User: The target is a putative TrkA-C domain protein from Acidimicrobiales: MGRVSESELPGVGARFDFTTDNGEQLGVVVHRTGRRDVAFYDKDDPDACRAMVHLEEHEARDLAELLGGGRLSDEVARLRHQVAGITLDWLTVEPGSAWAGVTLRESEVRSETGVSIVAIIRDGEASPSPGPDDLFEVGATVFAVGMPDGLEVLSERLSS

The starting design is a 79-residue minibinder: SPENKPLSRKSRMGVARALARILGISEKDSEKMLEVLEKAYDKYSSEGKFPAALKQIVKMKQGDGGKFDAEELEAFLNQ

Where do they meet?

Reply: Mainly on the target's strands, where three binder helices cover a hydrophobic patch including L88, W90, V118 and F143. Nearby, binder S8 and S11 form hydrogen bonds along target residues G124 to A126. All structures and binding effects here are predicted rather than measured.

User: How would the binder replacements L7->R and S8->F change engagement?

Reply: They weaken predicted engagement. Originally, L7 rests against target I121 and G124, while S8 hydrogen-bonds to target G124 and E125. The mutant has no reliable pose, so neither replacement can be singled out.

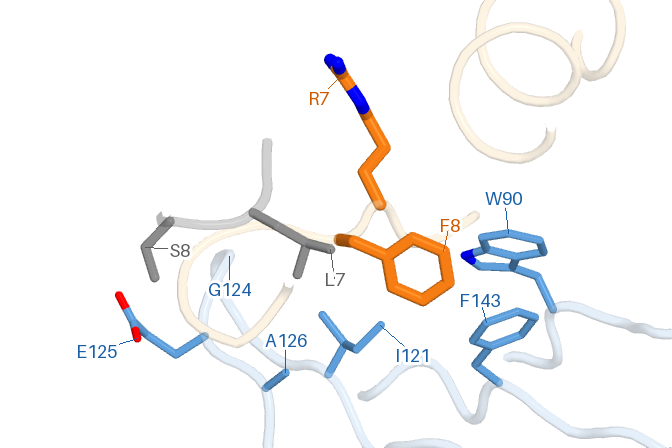
L7->R and S8->F overlaid on the earlier pose near target I121, G124 and E125, with old side chains gray, new ones orange and target residues blue. The close-ups each come from a single predicted structure, whose polar contacts are dashed; the text follows the consensus of the predictions, so the two can differ.

User: How do L23->V and Q62->N alter recognition?

Reply: Predicted recognition improves greatly, making this the best design so far. Q62 only grazes target H81, whereas N62 nestles against target G85 and I86 and hydrogen-bonds to the I86 backbone. Position 23 stays peripheral. The pose shifts, bringing binder P51 onto target W90 and binder L54 onto target F143, though some helix 1 packing disappears. The shorter amide plausibly suits that target loop, but its contribution isn't isolated. Both replacements carry forward.

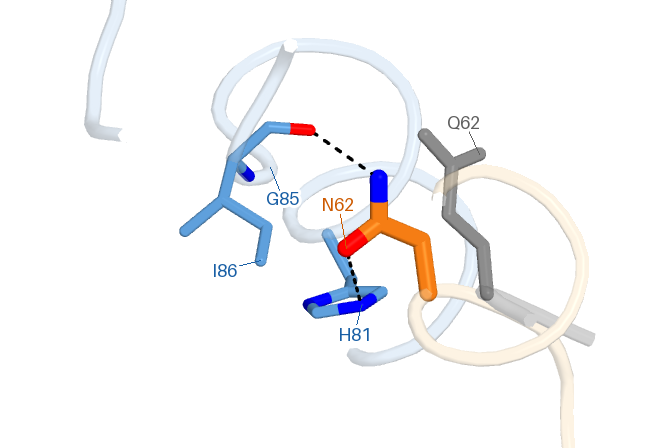
Q62->N in the new pose, near target H81, G85 and I86.

User: Does adding S8->Y and A18->W gain or lose affinity?

Reply: Predicted affinity drops sharply, and no dependable pose emerges. Beforehand, S8 hydrogen-bonds to target G124 and E125, and A18 touches target P128. Aromatic rings may crowd these positions.

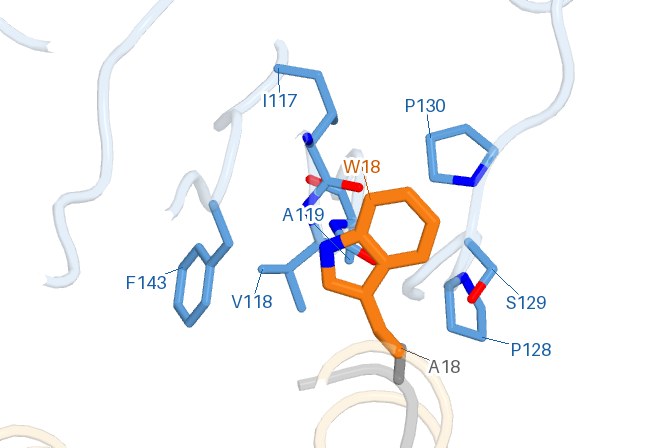
A18->W overlaid on the earlier pose near target V118 and P128.

User: Claim: the V58->A, N62->T mutant beats the best design so far. Agree?

Reply: Disagree; it is predicted to bind far worse. In a shifted pose, A58 keeps target T87 but loses I86, and T62 loses the asparagine's packing and hydrogen bond. Helix 3 apparently needs that reach.

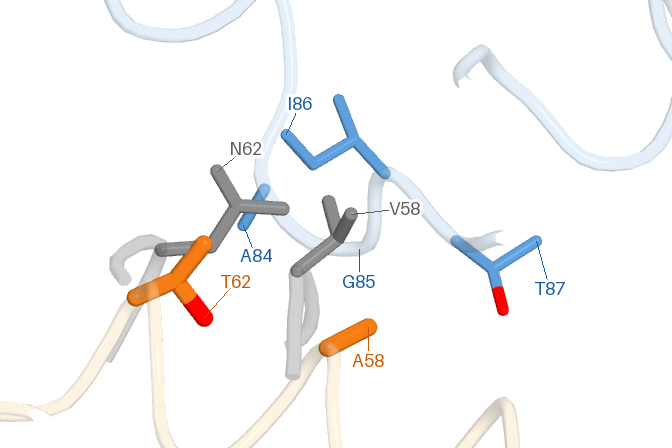
V58->A and N62->T near target G85, I86 and T87.

User: How would K55->R and K61->L change engagement?

Reply: They greatly weaken modelled engagement. K55 lies against target L88 and W90; arginine trades that packing for a hydrogen bond to the L88 backbone and a salt bridge with target D89. Binder N62 also loses its hydrogen bond, while position 61 has no lasting contact either way. The new polar bonds may not repay those losses.

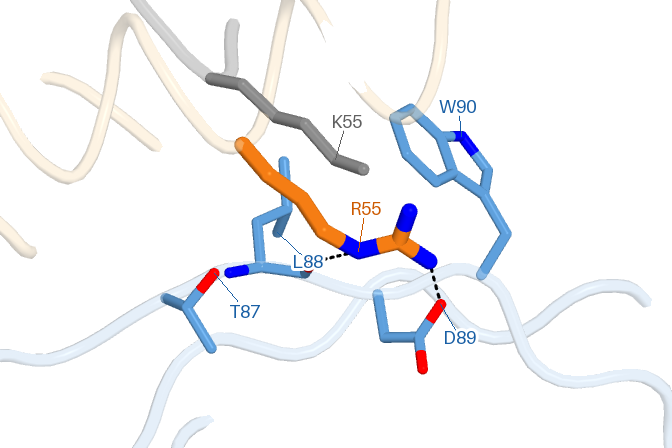
K55->R near target L88, D89 and W90.

User: How do K61->I and D64->R alter recognition?

Reply: Predicted recognition worsens greatly, and the mutant cannot be placed reliably. Neither K61 in helix 3 nor D64 in the following loop holds the target, so contacts don't explain this.

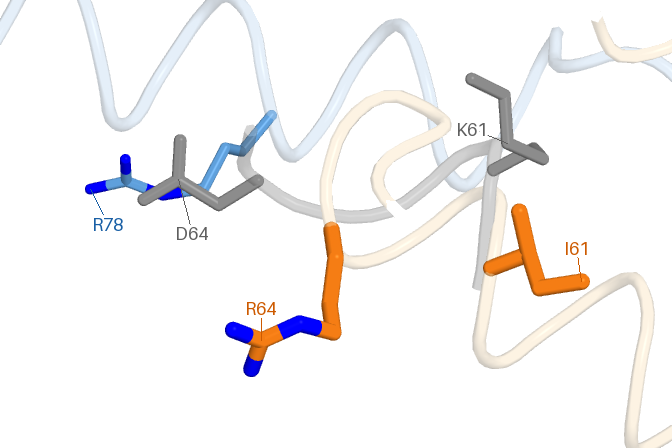
K61->I and D64->R overlaid on the earlier pose, with target R78.

User: Does the S45->I, D64->E mutant gain or lose affinity?

Reply: Neither; predicted affinity is about the same. Position 45 in helix 2 and loop position 64 lack stable target contacts before and after. Neither replacement is kept.

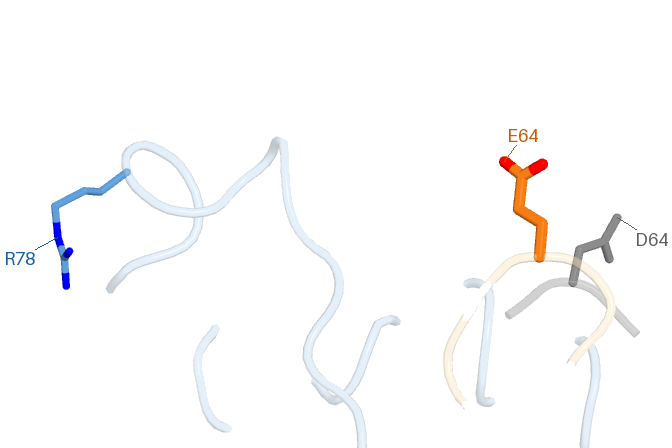
D64->E, shown with target R78.

User: Claim: S11->V with F50->M makes a better binder. Agree?

Reply: Disagree; computed binding is far worse, with no trustworthy pose. S11 in helix 1 hydrogen-bonds to target E125 and the A126 backbone, whereas F50 only brushes target F143. Losing the serine hydroxyl is a plausible cause, though methionine may contribute.

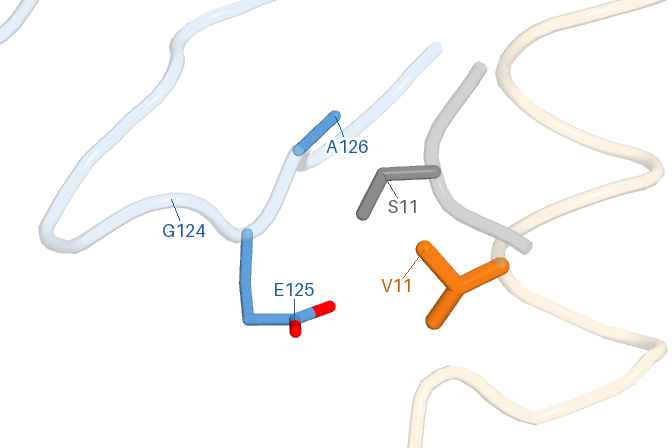
S11->V overlaid on the earlier pose near target E125 and A126.

User: How would V15->I and A18->R change engagement?

Reply: They weaken predicted engagement. In helix 1, position 15 extends from target F143 to A119, I121 and A126 as well. Position 18 keeps target P128 and adds V118 and S129. These broader contacts don't explain the decline, although arginine's charge may sit poorly beside a hydrophobic patch.

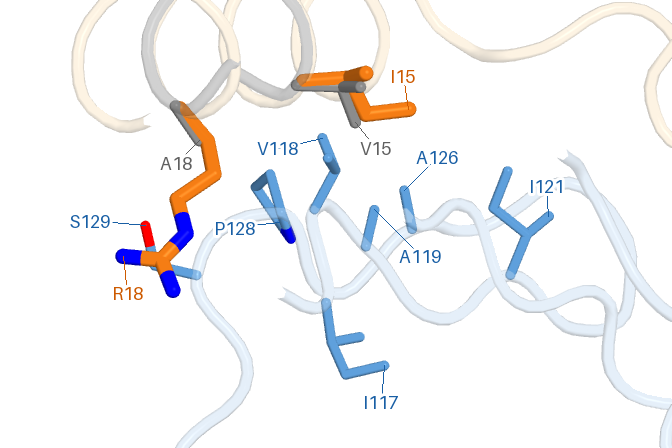
V15->I and A18->R near target A119, I121 and P128.

User: How do E3->H and V58->Y alter recognition?

Reply: Modelled recognition worsens. V58 sits against target I86 and T87; tyrosine instead contacts I86 and L88 and hydrogen-bonds to the I86 backbone. Meanwhile, binder N62 loses its bond to that backbone and binder L54 leaves target L88, suggesting the ring displaces useful neighbours. Position 3 remains unengaged.

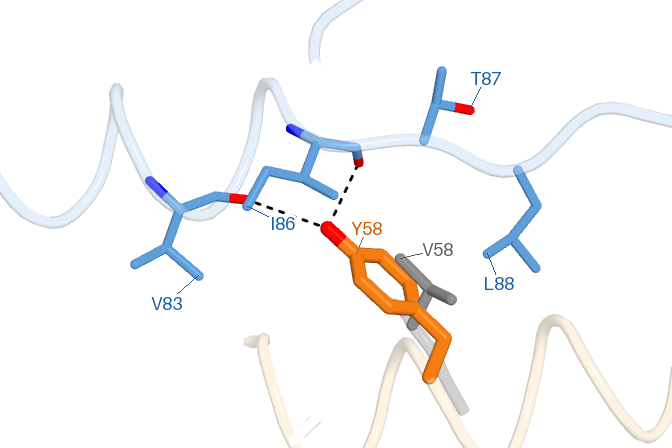
V58->Y near target I86, T87 and L88.

User: Does the A18->W, R21->Q mutant gain or lose affinity?

Reply: It loses much of its predicted affinity and has no reliable pose. Beforehand, A18 meets target P128 and R21 skims target S129. Both mutants containing W18 fare badly, suggesting tryptophan fits poorly, though neither tests it alone.

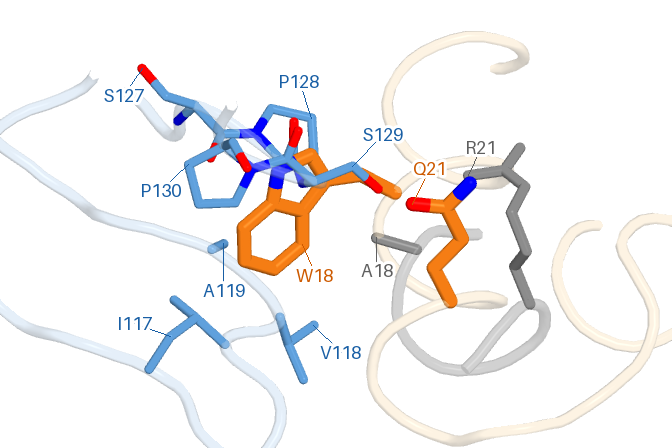
A18->W and R21->Q overlaid on the earlier pose near target P128 and S129.

User: Claim: the R21->D, D64->V mutant beats the best design so far. Agree?

Reply: Agree, it is predicted to bind better, and both replacements carry forward. R21's glancing contact with target S129 disappears, and neither D21 nor V64 touches the target consistently. Contacts don't reveal why this helps or which replacement matters.

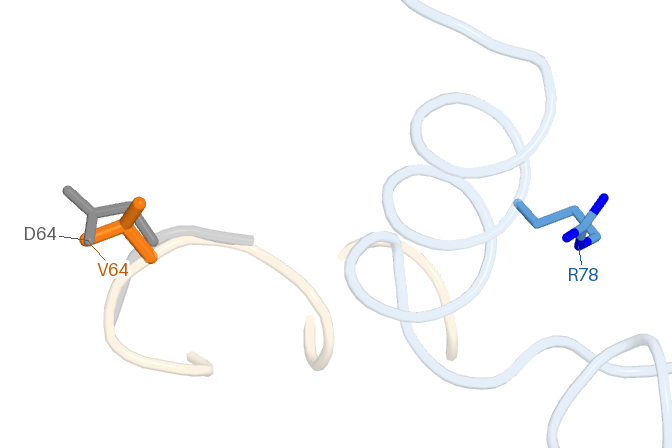
D64->V, shown with target R78.

User: How would D21->R and V58->S change this new design's engagement?

Reply: They greatly weaken predicted engagement, leaving no dependable pose. D21 has no stable contact, but V58 covers target I86 and T87, where small, polar serine is probably a poor substitute. Restoring arginine may also cost something.

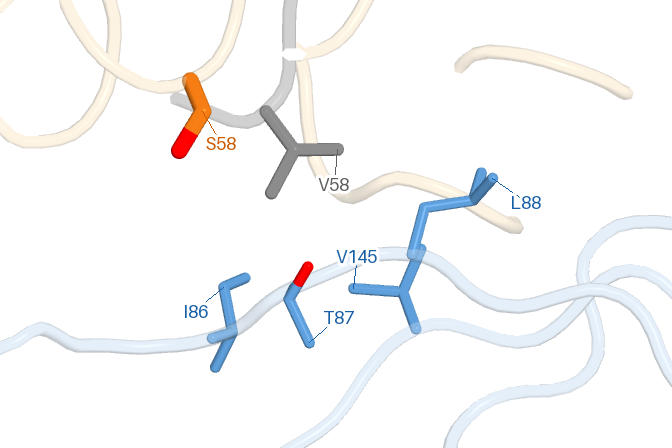
V58->S overlaid on the earlier pose near target I86 and T87.

User: How do I22->Q and V58->S alter recognition?

Reply: Predicted recognition worsens greatly. I22 in helix 1 rests on target S116 and V118; glutamine keeps V118 and hydrogen-bonds to the target's I117 backbone. S58 only grazes target T87 and L88. The pose shifts, separating binder P51 from target W90 and binder L54 from target F143. The new bond seemingly cannot offset the lost hydrophobic packing.

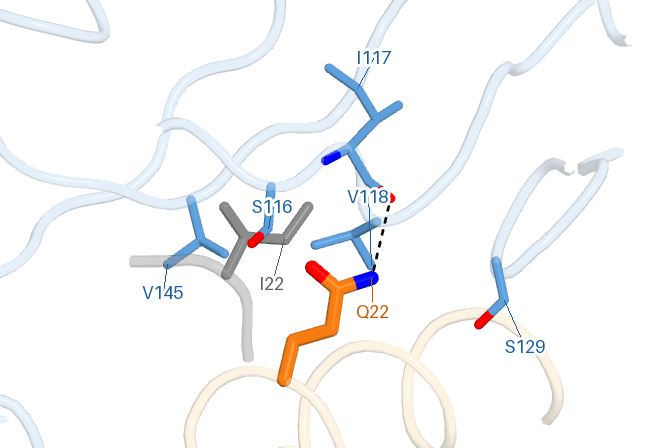
I22->Q near target S116, I117 and V118.

User: Does the D21->R, I22->Q mutant gain or lose affinity?

Reply: It loses predicted affinity. R21 regains a faint contact with target S129, while Q22 merely brushes the target S116 and V118 surface that isoleucine covers. Looser packing may be responsible, but the reversion could contribute.

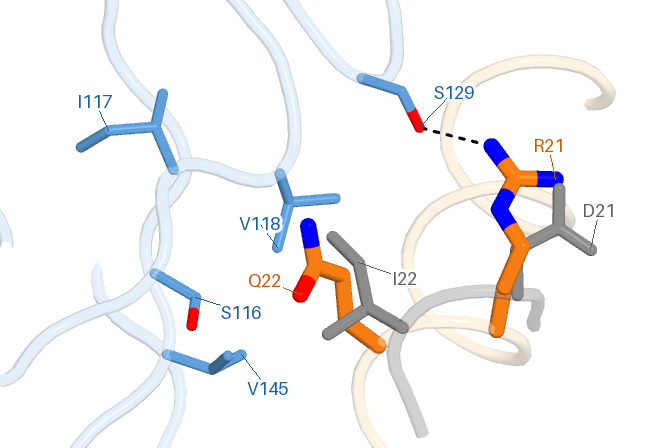
D21->R and I22->Q near target S116, V118 and S129.

User: Claim: V15->F with P51->M makes a better binder. Agree?

Reply: Disagree; expected binding is far worse. In the best design so far, V15 touches target A119 and P51 touches target W90. F15 adds target V118, I121 and F143, while M51 adds target L88 and F143. The extra contacts don't explain the loss, though both larger residues converging on F143 might cause crowding.

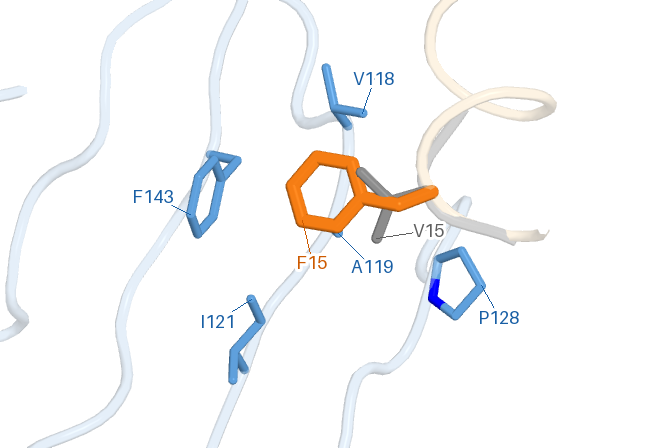
V15->F near target V118, A119, I121 and F143.

User: How would E3->F and I22->Q change engagement?

Reply: They greatly weaken computed engagement. Previously unengaged, loop position 3 now reaches target W90, I121 and T141. Q22 exchanges packing on target S116 for the bond to the I117 backbone. The pose shifts, and binder P51 and L54 again lose their aromatic partners. That also happens without F3, pointing tentatively to glutamine.

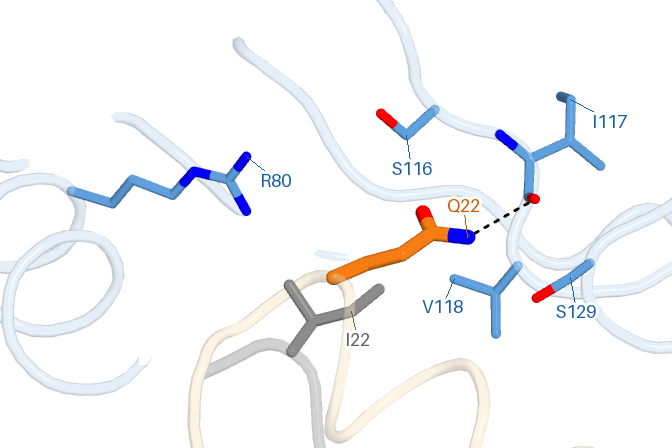
I22->Q in the shifted pose near target S116, I117 and V118.

User: How do K5->G and N62->S alter recognition?

Reply: Predicted recognition worsens greatly. S62 loses asparagine's contact with target G85 and its bond to the I86 backbone, and the pose shifts. Serine is probably too short. Position 5 has no lasting contact either way, although glycine could loosen its loop.

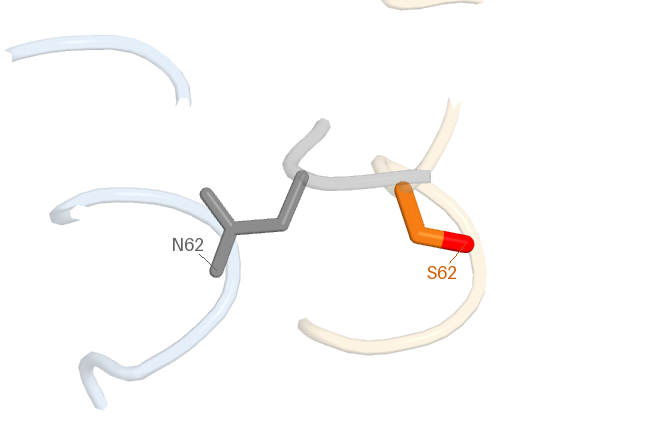
N62->S in the new pose, with no target residue close enough to draw.

User: Which design is best overall?

Reply: The one carrying R21->D, L23->V, Q62->N and D64->V, predicted to bind far better than the start, with a confidently modelled interface: SPENKPLSRKSRMGVARALADIVGISEKDSEKMLEVLEKAYDKYSSEGKFPAALKQIVKMKNGVGGKFDAEELEAFLNQ

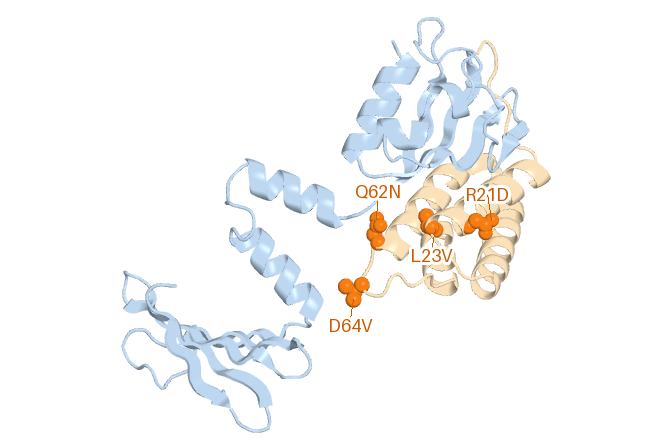
The final complex, with the target pale blue, the binder pale orange and side chains differing from the start as orange spheres.

User: What does this target want from a binder?

Reply: The predictions favor modestly sized hydrophobic side chains across the target's strands: binder L7 on target I121, V15 on A119, and L19 and I22 around V118. From helix 3, they favor P51 and K55 against target W90, L54 on target L88 and F143, and V58 on target I86 and T87. Backbone hydrogen bonds flank this patch, linking binder S11 to target A126 and binder N62 to target I86, so a small hydroxyl and a short amide appear to suit those positions.

They disfavor mutants with extra bulk at binder positions 8, 15, 18 or 51, glutamine at 22, arginine at 55, or alanine, serine or tyrosine at 58, as well as serine or threonine at 62. Because replacements come in pairs, these individual preferences remain inferences. Overall, the predictions favor preserving the existing packing and flanking hydrogen bonds over simply adding contacts.